Interviewer: The starting design is an antibody Fv against a bacterial desulfoferrodoxin ferrous iron-binding domain-containing protein.

Target: MEPQVEPKEKHIPVIEKLEDNKVIVKVGAVEHPMTEEHFIEWIELYKSGELVKHVDLKPSDKPEATFEVEFESLDDLMAKEHCNLHGTWQSDKEEMVV

Starting design: VH: QVQLQESGPGLVKPSETLSLTCTVSGGSISNGDYVWGWIRQPPGKGLEWIGSIYGSGYTYYNPSLKSRVTISVDTSKNQFSLKMNSMTAADTAVYYCARADQLRVGGTVTEEFAAFAYWGQGTLVTVSS VL: QSALTQPPSVSGAPGQRVAISCTGSSANIGAGAFVHWYQQLPRTAPKLLIYGNSNRPSGVPDRFSGSQSGTSASLVITGLQPEDEADYFCQSFDSSSNQGVFGTGTKVTVL

Numbering runs sequentially along each chain. Residues marked HC (heavy chain) or LC (light chain) are the binder's, and the rest are the target's. How does it sit?

Designer: The heavy chain dominates. CDR-H3 makes backbone hydrogen bonds with Lys62 and Thr66 and salt bridges with Lys53 and Asp61. CDR-H2 lies against the strand around His54, while HC Asp33 pairs with Lys58. Every structure and every effect on binding here is computed, reflecting how a structure prediction model rates the interface, and none is measured.

Interviewer: What does LC A31F do?

Designer: This CDR-L1 alanine has no consistent target contact. With phenylalanine, predicted affinity increases, and the mutant becomes the baseline. The ring rests against Asn21, Glu68, Val69 and Glu70, probably covering surface that a methyl group cannot reach.

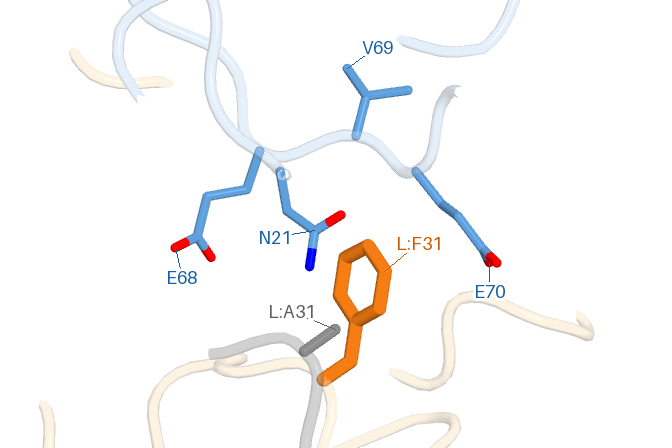
LC A31F near Asn21, Glu68, Val69 and Glu70, with the old side chain gray, the new one orange and target residues blue. In every panel, a dashed line is a polar contact in that particular model; the text counts only contacts that most of the models share.

Interviewer: And HC Q102E, in CDR-H3?

Designer: The glutamine hydrogen-bonds to the Asp56 backbone. Glutamate scores far below the baseline and is dropped. It keeps that bond and packs against Asp56, with minor contacts gained elsewhere, but placing one carboxylate near another may cost more than these provide.

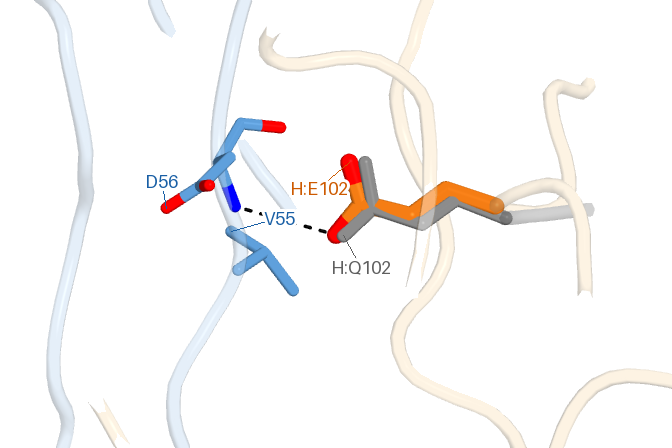
HC Q102E beside Val55 and Asp56.

Interviewer: What about HC Y58T with HC Q102W?

Designer: HC Tyr58 lies against Leu51 and His54, and HC Gln102 has its bond to Asp56. The pair is predicted to be very harmful. The model cannot place this mutant reliably, so lost ring packing and crowding by tryptophan are both only guesses.

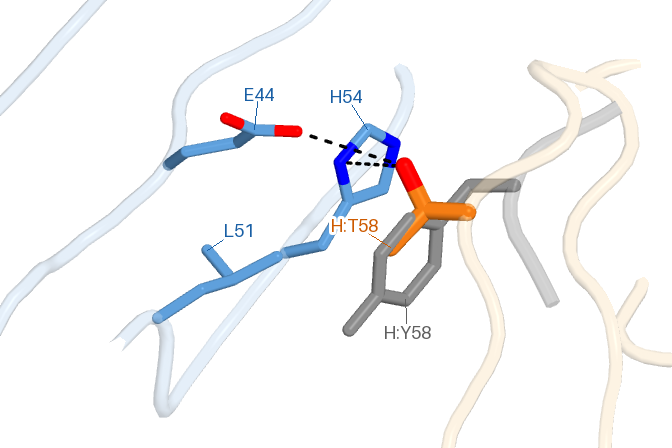
HC Y58T with Glu44, Leu51 and His54.

Interviewer: Back in CDR-L1, how does LC A33I fare?

Designer: The alanine only grazes Glu68. Isoleucine is predicted to bind worse, so alanine stays. The larger side chain reaches Asn21, but HC Tyr54 loses contact with Val55, and HC Ser56 and HC Gln102 each lose a hydrogen bond to Asp56. The bulk may shift the whole binder.

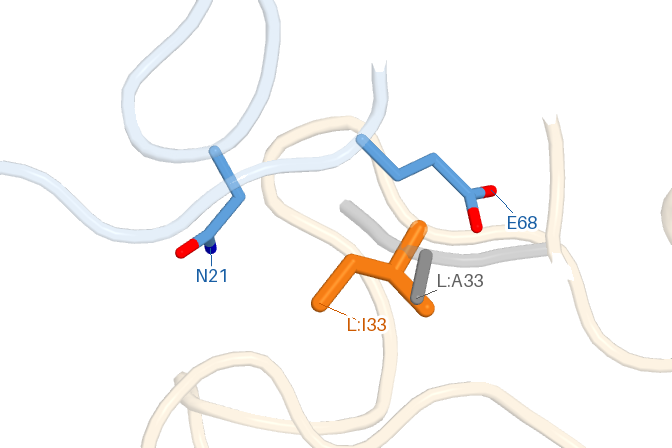
LC A33I near Asn21 and Glu68, with the old binder laid onto the new pose.

Interviewer: Suppose HC G55L is combined with LC F31H.

Designer: The glycine's backbone hydrogen-bonds to Asp56, and the phenylalanine covers Asn21 and Glu68 through Glu70. By the model, this mutant is much less likely to bind. Leucine keeps the backbone bond, though its neighbours lose contacts with Val55 and Asp56. Histidine hydrogen-bonds and packs with Asn21 but gives up the rest of the patch. Either substitution could be responsible.

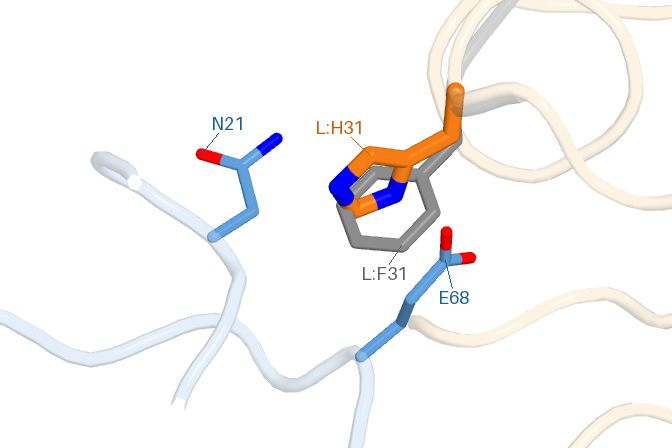
LC F31H near Asn21 and Glu68, with the old binder laid onto the new pose.

Interviewer: How about HC Y58N plus HC Q102L?

Designer: These replace the ring on Leu51 and His54 and the amide bonded to Asp56. Predicted affinity decreases sharply, and the baseline stands. No trustworthy pose emerges. Asparagine offers less packing surface and leucine's side chain cannot hydrogen-bond, but their effects cannot be separated.

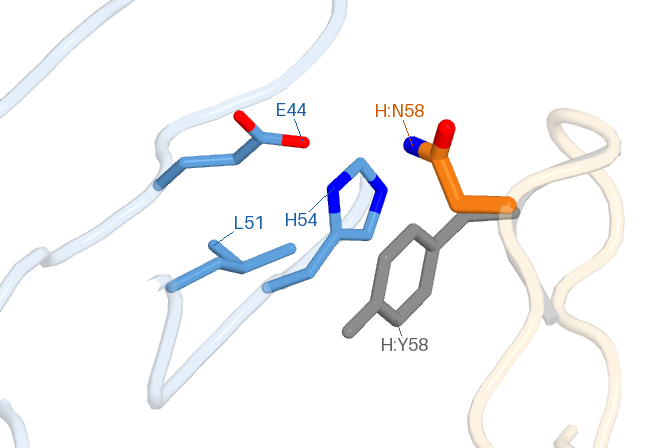
HC Y58N with Glu44, Leu51 and His54.

Interviewer: What happens with HC G107S?

Designer: This CDR-H3 glycine pairs backbone to backbone with Lys62. The mutant scores above the baseline and replaces it. Serine preserves the pairing and adds packing on Asp61, although HC Gly106 loses its bond to Lys62 and HC Thr108 leaves Ala65. The added contact, or a less flexible loop, may explain the gain.

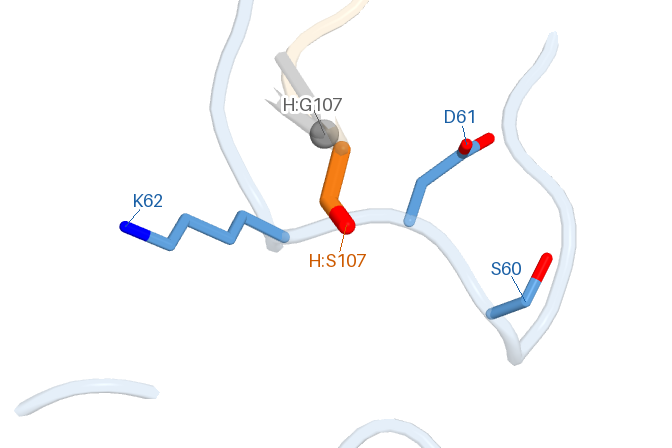
HC G107S beside Ser60, Asp61 and Lys62.

Interviewer: And HC Y54F together with HC T110A?

Designer: The tyrosine covers His54, Val55 and Asp56 and hydrogen-bonds to the His54 backbone, while the threonine hydrogen-bonds to Thr66. This mutant is predicted to bind better, and both substitutions carry forward. Phenylalanine retains the packing, and alanine just brushes Thr66. Both hydrogen bonds appear dispensable, but the contacts don't explain the improvement or show which substitution supplies it.

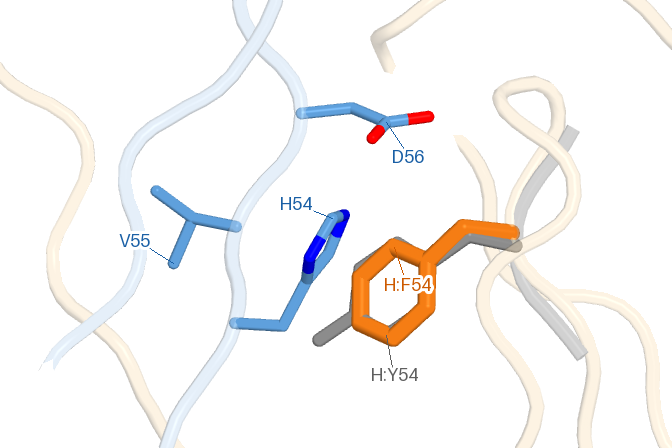
HC Y54F against His54, Val55 and Asp56.

Interviewer: What does the model make of HC V109F?

Designer: The valine nestles against Val55 and Leu57, with its backbone bonded to Thr66. Phenylalanine is predicted to be very harmful, so valine remains. There is no dependable pose to inspect, but the ring may be too large for this hydrophobic spot.

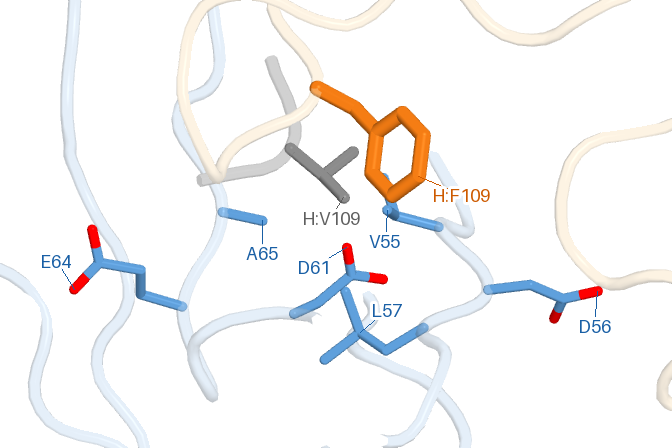
HC V109F among Val55, Asp56, Leu57, Asp61, Glu64 and Ala65.

Interviewer: Take HC D33T with HC F54V.

Designer: The aspartate packs on Lys58 and forms a salt bridge with it, and the phenylalanine spans His54 to Asp56. The mutant scores far below the baseline. Its placement is uncertain, and losing the charge, the ring or both could account for the fall.

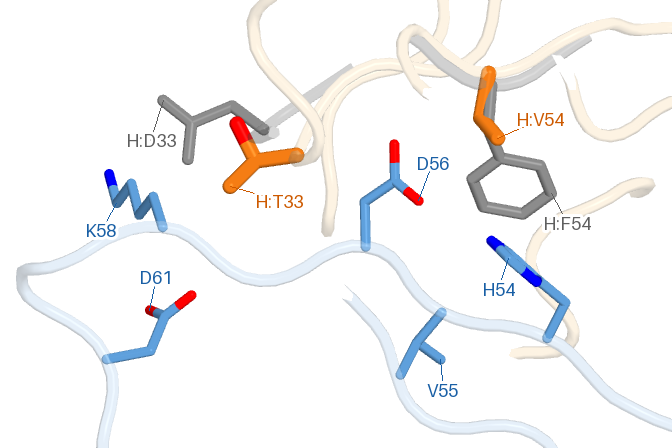
HC D33T and HC F54V near His54, Val55, Asp56, Lys58 and Asp61, with the mutant laid onto the earlier pose.

Interviewer: What about HC T108P?

Designer: The threonine packs against Glu64 and hydrogen-bonds to it. With proline, binding is much less likely by the model, which settles on no convincing pose. Proline lacks the hydroxyl and restricts the backbone, possibly disturbing the target pairing on either side.

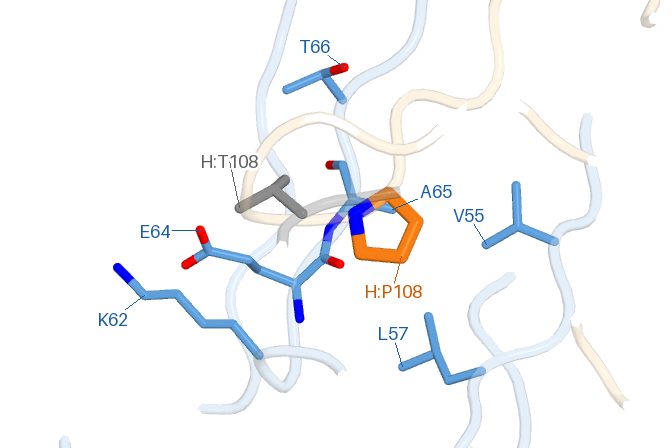
HC T108P near Val55, Leu57, Lys62, Glu64, Ala65 and Thr66, with the mutant laid onto the earlier pose.

Interviewer: How do HC G55N and HC A110V do together?

Designer: The glycine has its backbone bond to Asp56, and the alanine hardly meets Thr66. Predicted affinity decreases steeply, and neither is kept. The new residues make essentially the same contacts, leaving the result unexplained. One possibility is that CDR-H2 needs a backbone shape that favors glycine.

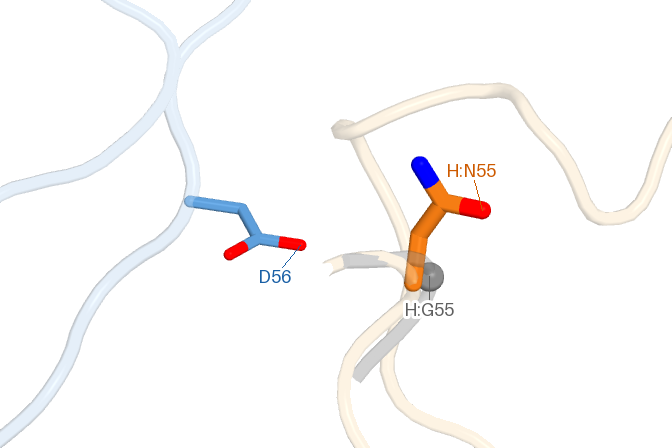
HC G55N beside Asp56.

Interviewer: And two lysines, HC F54K and HC Q102K?

Designer: The old residues both touch Asp56, the ring by packing and the glutamine through a hydrogen bond. The mutant is predicted to bind far worse, and no reliable pose results. Lysine might seem a natural partner for aspartate, but any attraction apparently fails to make up for replacing the ring and the amide.

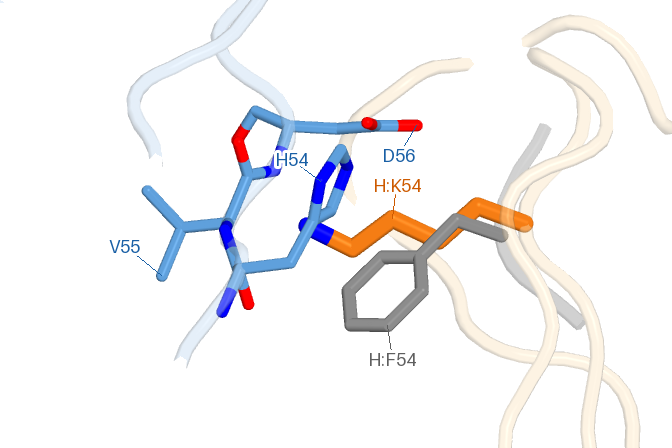
HC F54K near His54, Val55 and Asp56, with the mutant laid onto the earlier pose.

Interviewer: What does HC G55L do alone?

Designer: Again the starting point is glycine's backbone bond to Asp56. Leucine scores far below the baseline, so glycine stays. The bond survives, and the contacts reveal no cause. All three mutants replacing this glycine fare badly in the predictions, which fits a loop poorly suited to a side chain here. It also leaves the effect of LC F31H unresolved.

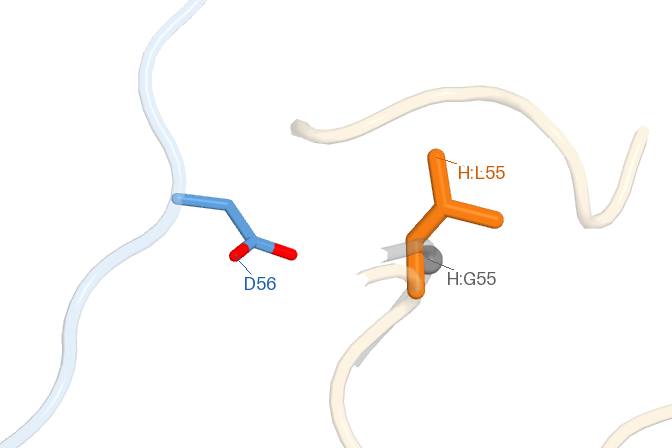
HC G55L beside Asp56.

Interviewer: And HC R104F?

Designer: The arginine forms a salt bridge with Asp61 but also sits near the similarly charged Lys58. Replacing it is predicted to be very harmful. The mutant has no well-defined pose, though I infer that the salt bridge matters more than relieving the repulsion, and that a ring suits this charged patch poorly.

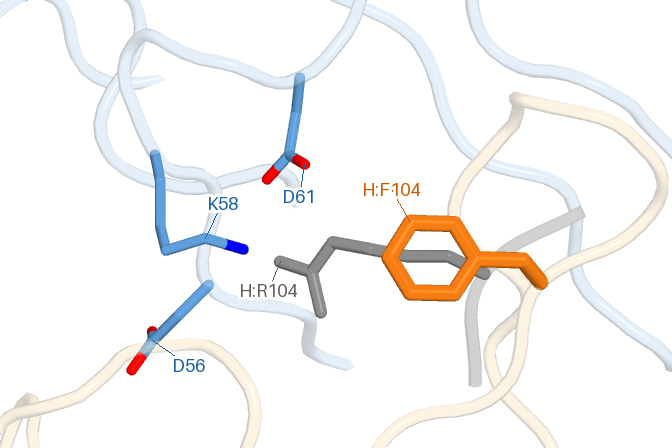
HC R104F near Asp56, Lys58 and Asp61.

Interviewer: Which design comes out best overall?

Designer: The one carrying LC A31F, HC G107S, HC Y54F and HC T110A. It is predicted to bind far better than the start, with moderate confidence in the modelled interface.

Final design: VH: QVQLQESGPGLVKPSETLSLTCTVSGGSISNGDYVWGWIRQPPGKGLEWIGSIFGSGYTYYNPSLKSRVTISVDTSKNQFSLKMNSMTAADTAVYYCARADQLRVGSTVAEEFAAFAYWGQGTLVTVSS VL: QSALTQPPSVSGAPGQRVAISCTGSSANIGFGAFVHWYQQLPRTAPKLLIYGNSNRPSGVPDRFSGSQSGTSASLVITGLQPEDEADYFCQSFDSSSNQGVFGTGTKVTVL

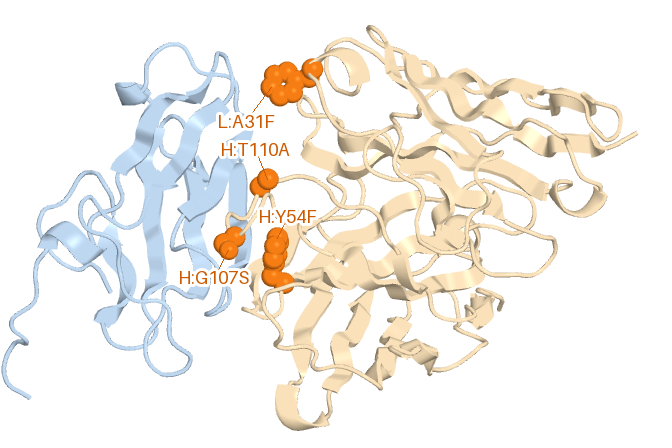
The final complex, with the target pale blue, the binder pale orange and side chains that differ from the start as orange spheres.

Interviewer: So what does this target want from a binder?

Designer: The predictions favor a CDR-H3 that pairs its backbone with Lys62 and Thr66. Along it, they favor a small serine at HC 107, threonine at HC 108 for Glu64, and a compact hydrophobic residue at HC 109 against Val55 and Leu57. A neutral amide at HC 102 suits the Asp56 backbone, and a positive charge at HC 104 suits Asp61. HC Asp33 and HC Glu111 supply acids for Lys58 and Lys53, though neither is tested alone.

They also favor a ring at LC 31 over Asn21, Val69 and Glu70, and glycine at HC 55. Rings at HC 54 and HC 58 cover the strand around His54, with support only from paired substitutions. By the model, the things to avoid are added bulk at HC 55, HC 109 or LC 33, proline at HC 108, an acid at HC 102, and trading the HC 104 charge for a ring.